# Fitting a minibinder to the Copine-C C2 domain

A protein surface that mixes greasy side chains with polar groups poses a chemical dilemma. Covering the greasy parts releases water favorably, but any polar group buried along the way needs a new hydrogen-bond partner. That was the problem on the C2 domain of Copine-C from Dictyostelium discoideum, where Phe55, Ile58 and Val59 lay among polar side chains and backbone groups.

The target sequence: VTGKIEISAEEICQTNHHIFLSAEGIGLDKKDLFSSDPYYKIYKTNPNGEQLLVFQSIVIKSNVNPLWPELHMELEKFNGGDMFRELLIEVYDYDSIGAHDLIGITRTTTDAILRGVIEYPLIN

The starting binder, 79 residues long: MYKIYLILEDNPYIIDEEAESEIEALEKLLKVAEEKGLTNFFANVIADYEETENYLKGKIIENLASIEEIKEKLKELKQ

In silico complex, binder last:
Amino acid sequence: VTGKIEISAEEICQTNHHIFLSAEGIGLDKKDLFSSDPYYKIYKTNPNGEQLLVFQSIVIKSNVNPLWPELHMELEKFNGGDMFRELLIEVYDYDSIGAHDLIGITRTTTDAILRGVIEYPLIN
Amino acid sequence: MYKIYLILEDNPYIIDEEAESEIEALEKLLKVAEEKGLTNFFANVIADYEETENYLKGKIIENLASIEEIKEKLKELKQ
């Protein structure tokens, strides 16, 4: 376990359905000697098994407990309208000089994250 | 004031700027995306933000993934 990501989300219906999603890293593992500059990616898994990137966060510099800005997007773009579609969440440590290091991953669904504030262990 | 980012998969940001209106924000994002011919990016407009070197709190009110999406949003806002 290389840290945790805490996720909470809310669905709102206006003209179409939207999701509001907040993410926070907790105790993210440092991949370099001095700091962690974390960002995360969300992929949805297509029916053919291919993963499509639906969101990439900004980098929060030098913070192993980042609180990222709240994401607001159309639910159709987020999960293709399927509340049980697998979501892959990857958390990375940004490095301006080399390849970014993977801190860890977790898997979930829109249905799961809408049930309440959930902490997901990151596995690497 | 709005904080704006253009985010590429390889990260770093191409734009890390502010704008006084959402229309101004989207016009800045569009200009850079078109100038660089970007096809794989996210354009973020962030409202209600607080920022320091190690912290950014706010609400992403736009998360647009193409030049076409930016243009559509601009058309909507200018009506």
């Amino acid at each position: 376990v290389t840290g945790k990501i805490e996720i909470s989300a809310e669905e709102i219906c206006q003209t179409n359905h939207h999701i509001f999603l907040s993410a926070e890293g907790i105790g993210l593992d440092k991949k370099d000697l001095f700091s962690s500059d974390p960002y995360y990616k969300i992929y949805k898994t297509n029916p053919n098994g291919e993963q499509l990137l639906v969101f990439q966060s900004i980098v929060i510099k030098s913070n192993v407990n980042p609180l990222w800005p709240e994401l607001h997007m159309e639910l159709e773009k987020f999960n293709g309208g399927d509340m049980f579609r697998e979501l892959l969440i990857e958390v990375y440590d940004y490095d301006s000089i080399g390849a970014h290091d993977l801190i860890g991953i977790t898997r979930t669904t829109t249905d799961a994250i809408l049930r309440g504030v959930i902490e997901y262990p990151l596995i690497n | 004031m709005y904080k704006i980012y253009l985010i590429l998969e390889d990260n770093p940001y191409i734009i890390d700027e502010e704008a006084e209106s959402e229309i101004e924000a989207l016009e800045k994002l569009l200009k850079v995306a078109e100038e660089k011919g970007l096809t794989n990016f996210f354009a973020n407009v962030i409202a209600d933000y607080e920022e320091t070197e190690n912290y950014l709190k706010g609400k992403i009110i736009e998360n647009l993934a193409s030049i076409e999406e930016i243009k559509e949003k601009l058309k909507e806002l200018k009506q």

All structures and binding outcomes here were computed, and none was checked by experiment. Each design made a few changes to the binder and was compared with the working design, the best one up to that point.

## The binder strands facing target Gln56 to Val59

The first design changed isoleucine 7 to valine and isoleucine 61 to lysine, and was predicted to diminish binding. Binder Val7, in the first strand, still rested against target Gln56, and position 61 still only grazed target His72. The contacts did not explain the loss.

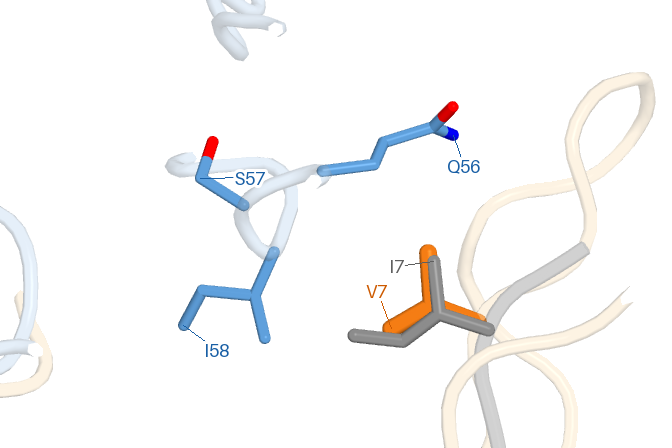
Isoleucine 7 to valine near target Gln56, Ser57 and Ile58, with the old side chain gray, the new one orange and target residues blue. Dashes in these pictures mark polar contacts in a single prediction; the discussion ignores those that don't recur across predictions.

Changing glutamate 9 to methionine and tyrosine 13 to lysine was predicted to destabilize the complex severely, leaving no reliable pose. Binder Glu9, in a loop, had formed a salt bridge with target Lys41, which methionine could not supply. Binder Tyr13 had covered target Val59 and hydrogen-bonded to its backbone. Either loss could have mattered.

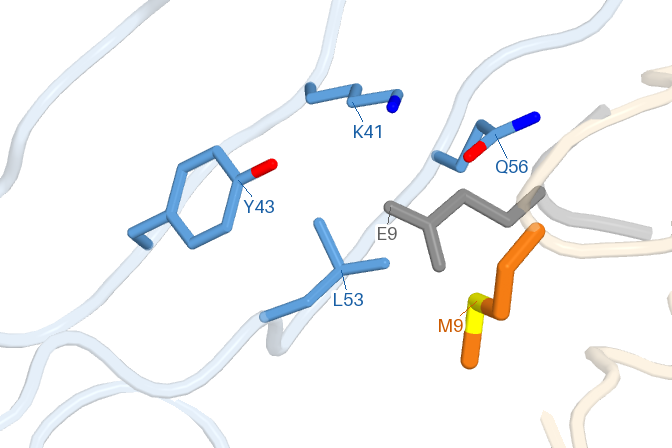
Glutamate 9 to methionine, with target Lys41, Tyr43, Leu53 and Gln56.

Leucine 8 to phenylalanine, paired with leucine 56 to valine, was predicted to diminish binding, and the binder's placement became uncertain. Binder Leu8 had bonded to target Gln56 through its backbone, while Leu56 had lain against target Ile58 and Pro69. Valine may have been too short to span that gap.

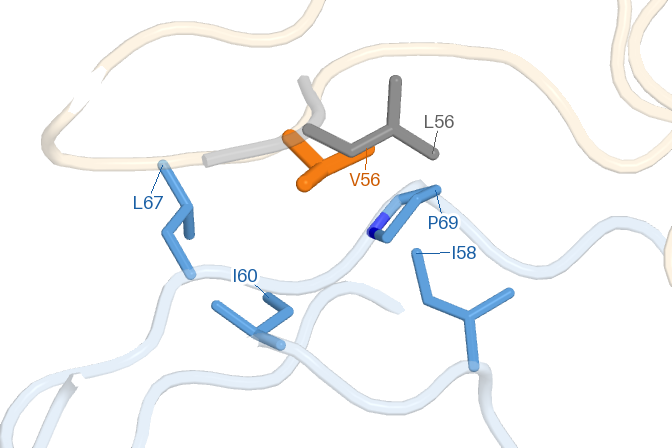
Leucine 56 to valine, with target Ile58, Ile60, Leu67 and Pro69.

The next design combined isoleucine 7 to threonine, asparagine 11 to tyrosine and tyrosine 13 to isoleucine. It was predicted to diminish binding sharply, with no trustworthy pose. Binder Asn11 had scarcely reached target Tyr94, so likelier causes were a more polar neighbor for target Gln56 and the missing hydroxyl beside target Val59.

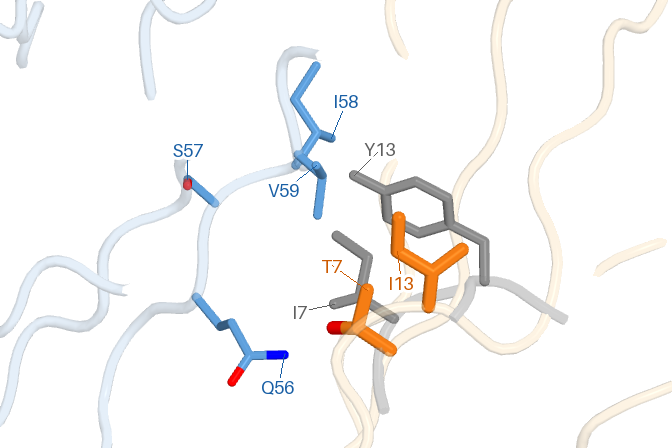
Tyrosine 13 to isoleucine and isoleucine 7 to threonine, with target Gln56 through Val59.

Tyrosine 13 to leucine, leucine 56 to phenylalanine and isoleucine 61 to methionine were together predicted to destabilize the complex. Binder Phe56 kept target Ile58 and Pro69 and added a backbone bond with target Leu67, while Met61 stayed peripheral. Leu13, however, gave up target Val59 and merely brushed target Lys61. Every replacement of binder Tyr13 had accompanied a setback, suggesting that it helped anchor the starting pose.

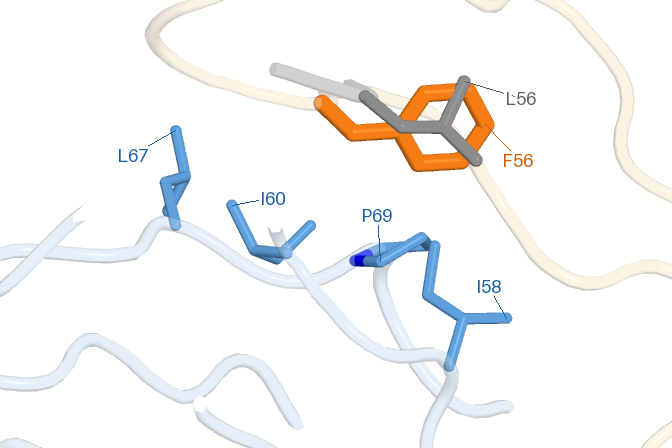
Leucine 56 to phenylalanine, with target Ile58, Ile60, Leu67 and Pro69.

Another design changed isoleucine 7 to tryptophan, asparagine 11 to tyrosine and phenylalanine 42 to tyrosine. It was predicted to boost binding and became the working design. Where binder Ile7 had touched only target Gln56, Trp7 also reached Tyr39 and Val59 and hydrogen-bonded to the Ser57 backbone. Binder Tyr42, in the third strand, stayed on target Leu53, Phe55 and Gln56 and bonded to the Val54 backbone. Tyr11 made only glancing contacts. Rings carrying a hydrogen-bond donor plausibly suited this mixed surface, though no change was tested alone.

The pose also shifted. Binder Tyr5 and Asn44 gained bonds to the backbone of target Val59 and Gln56, respectively, and binder Lys59 met target His72. Binder Leu8, Tyr13 and Ile46 each lost a contact.

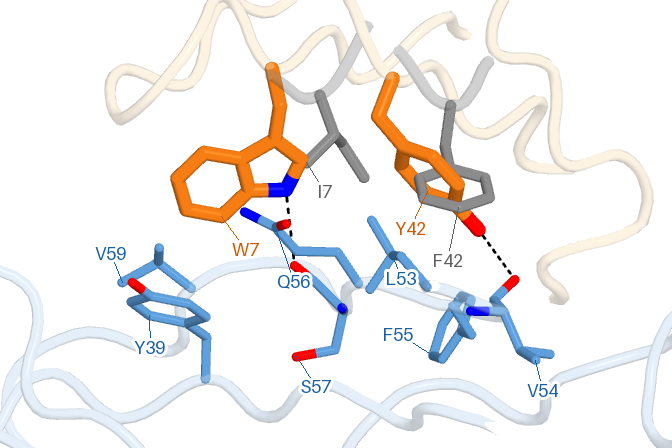
Phenylalanine 42 to tyrosine and isoleucine 7 to tryptophan, with target Tyr39, Leu53 through Ser57, and Val59.

## The patch around target Leu53 and Phe55

Tyrosine 5 to glutamate, tyrosine 42 to phenylalanine and asparagine 44 to tyrosine were predicted to destabilize the complex greatly, and no dependable pose emerged. All three original side chains had bonded to the target's backbone, and binder Tyr5 had also covered target Ile58. Since Phe42 had fitted in the starting binder, the other two changes were stronger suspects.

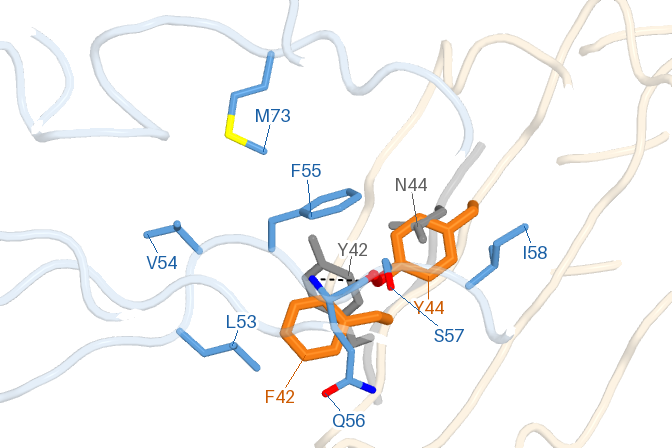
Tyrosine 42 to phenylalanine and asparagine 44 to tyrosine, with target Leu53 through Ile58 and Met73.

With aspartate 10 to glutamate, tyrosine 42 to glutamate and glycine 58 to asparagine, binding was predicted to diminish steeply. No convincing pose remained. A carboxylate is costly to strip of water and probably suited target Leu53 and Phe55 poorly. The loop changes may also have disturbed binder Asp10's hold on target His100, or the turn at binder Gly58.

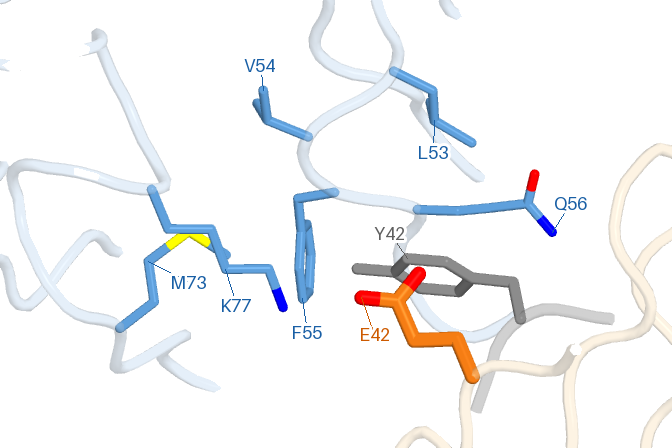
Tyrosine 42 to glutamate, with target Leu53 through Gln56, Met73 and Lys77.

Tyrosine 42 to glutamate returned alongside asparagine 44 to isoleucine and isoleucine 61 to arginine. This design was predicted to destabilize the complex severely, again without a settled pose. Binder Ile61 had been marginal, but Ile44 could not replace the asparagine's bond to target Gln56, and charge once more took the place of a ring.

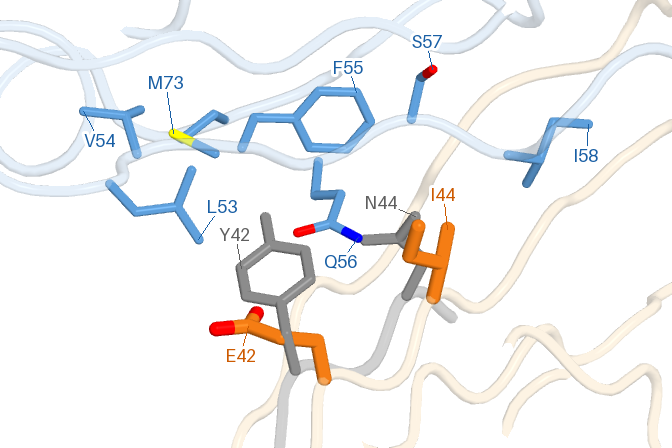
Tyrosine 42 to glutamate and asparagine 44 to isoleucine, with target Leu53 through Ile58 and Met73.

Glutamate 9 to serine, tyrosine 42 to leucine and glutamate 62 to aspartate left predicted binding about level, and the working design was retained. Binder positions 9 and 62 had no lasting target contact before or after. Leu42 kept only target Gln56, and Asn44 lost its bond. Binder Asn63 left target Phe55 but bonded to the Val54 backbone, perhaps compensating. A ring at position 42 was apparently dispensable here.

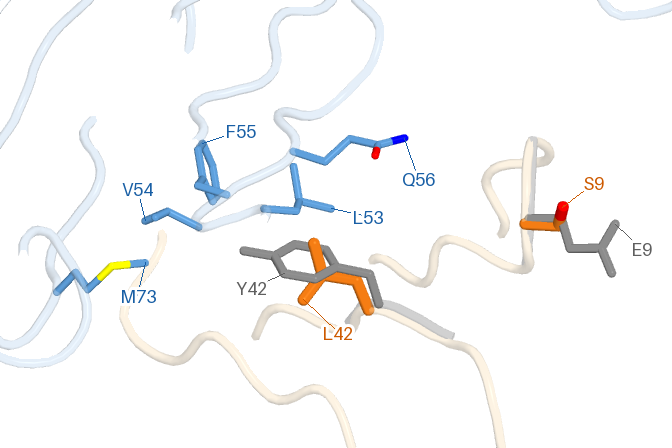
Tyrosine 42 to leucine and glutamate 9 to serine, with target Leu53 through Gln56 and Met73.

A design with glutamate 9 to tryptophan, tyrosine 42 to arginine and leucine 64 to isoleucine was predicted to diminish binding drastically and could not be placed reliably. Of the replaced binder residues, only Tyr42 had held steady target contacts. This suggested that positive charge suited its patch no better than negative charge.

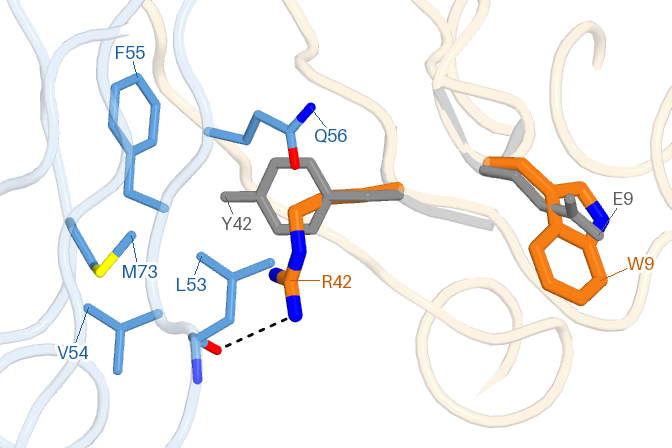
Tyrosine 42 to arginine and glutamate 9 to tryptophan, with target Leu53 through Gln56 and Met73.

## Target Ile58 and the strand from Glu70 to Met73

Tyrosine 5 to threonine, tyrosine 11 to valine and asparagine 54 to glutamine were predicted to destabilize the complex greatly, leaving its pose unresolved. Binder Tyr11 and Asn54 had only skimmed the target. Threonine at position 5 probably lacked the reach to cover target Ile58 while bonding to the Val59 backbone.

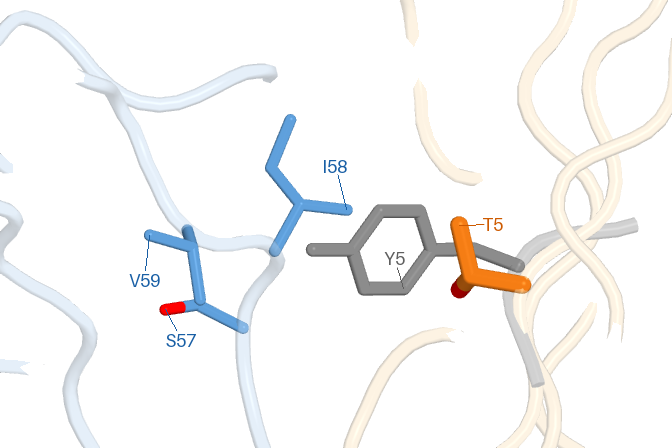
Tyrosine 5 to threonine, with target Ser57, Ile58 and Val59.

Changing tyrosine 55 to glutamine, glutamate 62 to methionine and asparagine 63 to glutamine was predicted to stabilize the complex, and all three changes were carried forward. Binder position 55, previously without a steady contact, now bonded to the backbone of target Leu67. Binder Gln63, in the sixth strand, kept the asparagine's contacts with target Phe55, Met73 and Lys77, and added packing against Leu71 and a bond to the His72 backbone. Its extra methylene may have supplied the reach. Met62 made no lasting contact.

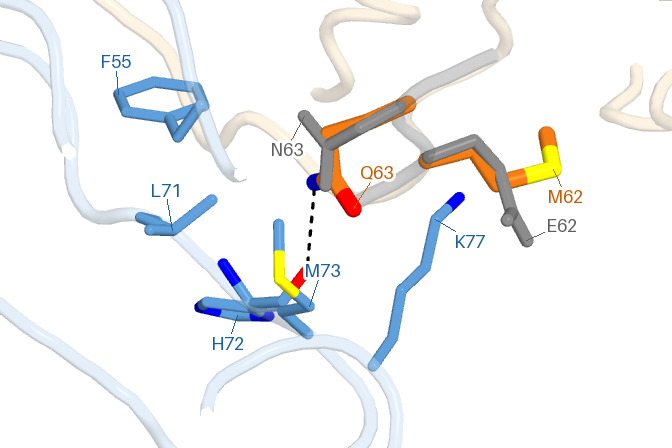
Asparagine 63 to glutamine and glutamate 62 to methionine, with target Phe55, Leu71, His72, Met73 and Lys77.

Tyrosine 42 to tryptophan with leucine 56 to tyrosine was predicted to boost binding, and this became the working design. Binder Trp42 traded the hydrogen bond to target Val54 for packing across the whole stretch from Leu53 to Gln56. Binder Tyr56, in the fifth strand, covered target Ile60 as well as Ile58. Binder Gly58 gained a backbone bond with target Glu70, while Gln63 lost its bond to target Lys77. Broader nonpolar coverage probably helped, though the two rings' contributions could not be separated.

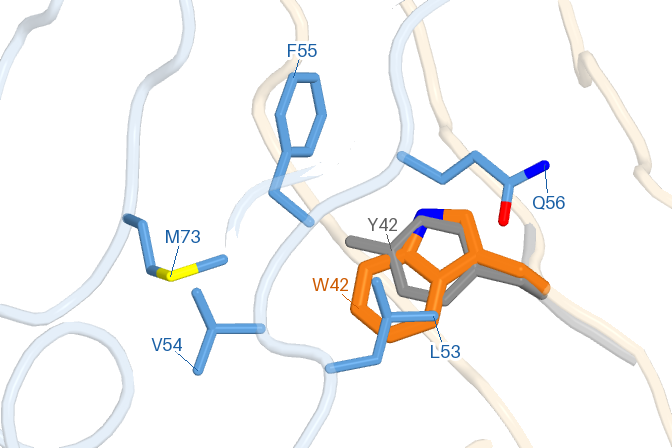
Tyrosine 42 to tryptophan, with target Leu53 through Gln56 and Met73.

Next came tyrosine 5 to tryptophan, tyrosine 11 to aspartate and glycine 58 to serine, which were predicted to diminish binding sharply. The pose became unreliable. Tryptophan's donor sits differently from tyrosine's and may have missed the backbone of target Val59. Serine may also have strained the binder loop that paired with target Glu70, whereas binder Tyr11 had little contact to lose.

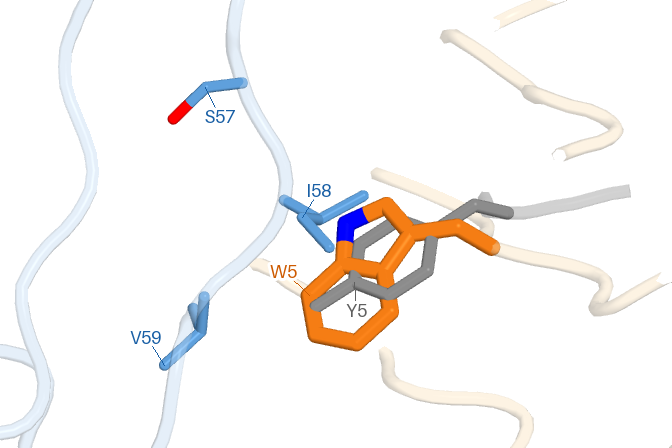
Tyrosine 5 to tryptophan, with target Ser57, Ile58 and Val59.

## The interface from target Phe55 to Tyr94 and His100

Proline 12 to phenylalanine, tryptophan 42 to leucine and lysine 59 to arginine were predicted to destabilize the complex severely. Yet binder Phe12 extended from target Tyr94 to Ile58 and Val59, and binder Arg59 added a salt bridge with target Glu70. Against those gains, Leu42 kept only target Gln56, binder Tyr5 lost its hydrogen bond, and Asp10 and Gln63 lost packing. Leucine 42 had been tolerated earlier, so the cost probably depended on the combination.

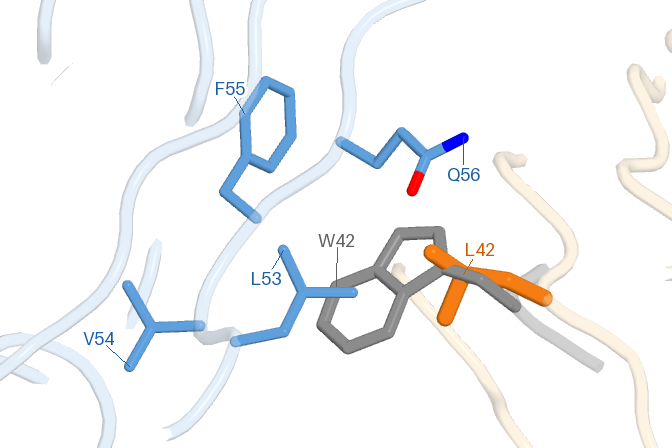
Tryptophan 42 to leucine, with target Leu53, Val54, Phe55 and Gln56.

Aspartate 10 to phenylalanine, tyrosine 11 to valine and asparagine 44 to alanine were predicted to diminish binding greatly, with no credible pose. Binder Asp10 had nestled against target His100 and bonded to it through its backbone, and a bulky ring may have displaced that loop. Tyr11 had only brushed target Tyr94, while alanine removed the amide that bonded to target Gln56.

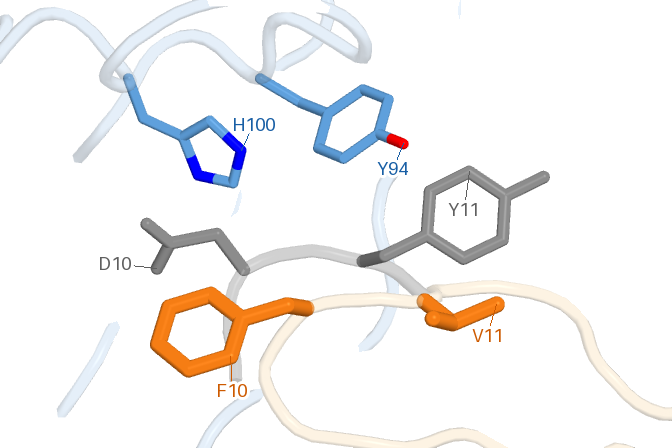
Aspartate 10 to phenylalanine and tyrosine 11 to valine, with target Tyr94 and His100.

The design with tryptophan 7 to phenylalanine, lysine 59 to leucine and isoleucine 61 to histidine was predicted to destabilize the complex. Binder Phe7 still lay along target Gln56 through Val59, but lost Tyr39 and had no donor for the Ser57 backbone. Binder Asp10 left target His100 for a salt bridge with Lys41. Leu59 spread onto target Phe20 and Glu70, and His61 stayed peripheral. The new contacts apparently failed to repay those lost.

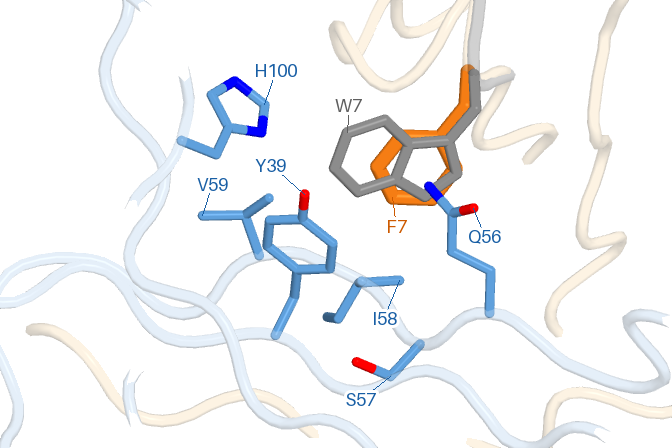
Tryptophan 7 to phenylalanine, with target Tyr39, Gln56 through Val59, and His100.

## What this surface asked of a binder

The best design overall was the one that introduced Trp42 and Tyr56. Its interface was modelled with confidence, and it was predicted to bind far better than the starting binder.

Its sequence: MYKIYLWLEDYPYIIDEEAESEIEALEKLLKVAEEKGLTNFWANVIADYEETENQYKGKIIMQLASIEEIKEKLKELKQ

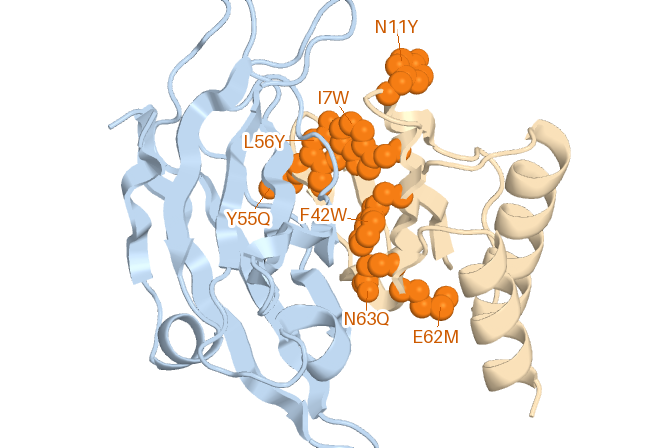
The final complex, with the target pale blue, the binder pale orange and side chains that differ from the start as orange spheres.

The predictions favored broad rings over the target's nonpolar patches: binder Trp42 across Leu53 to Gln56, Trp7 against Tyr39 and Val59, and Tyr5 and Tyr56 against Ile58. They also favored side chains that satisfied the target's backbone, with binder Tyr5 bonding to Val59, Trp7 to Ser57, Asn44 to Gln56 and Gln63 to His72. Binder Gly58 and Ile60 paired backbone to backbone with the target's Glu70 to His72 strand, and binder Asp10 and Pro12 met target His100 and Tyr94.

Because changes always came in groups, these preferences remained inferences. The predictions argued against charge at binder position 42, against replacing Tyr5, Asp10, Asn44 or Gly58, and against trading backbone hydrogen bonds for peripheral salt bridges. They favored side chains that covered the target's nonpolar surface while giving the neighboring backbone a partner.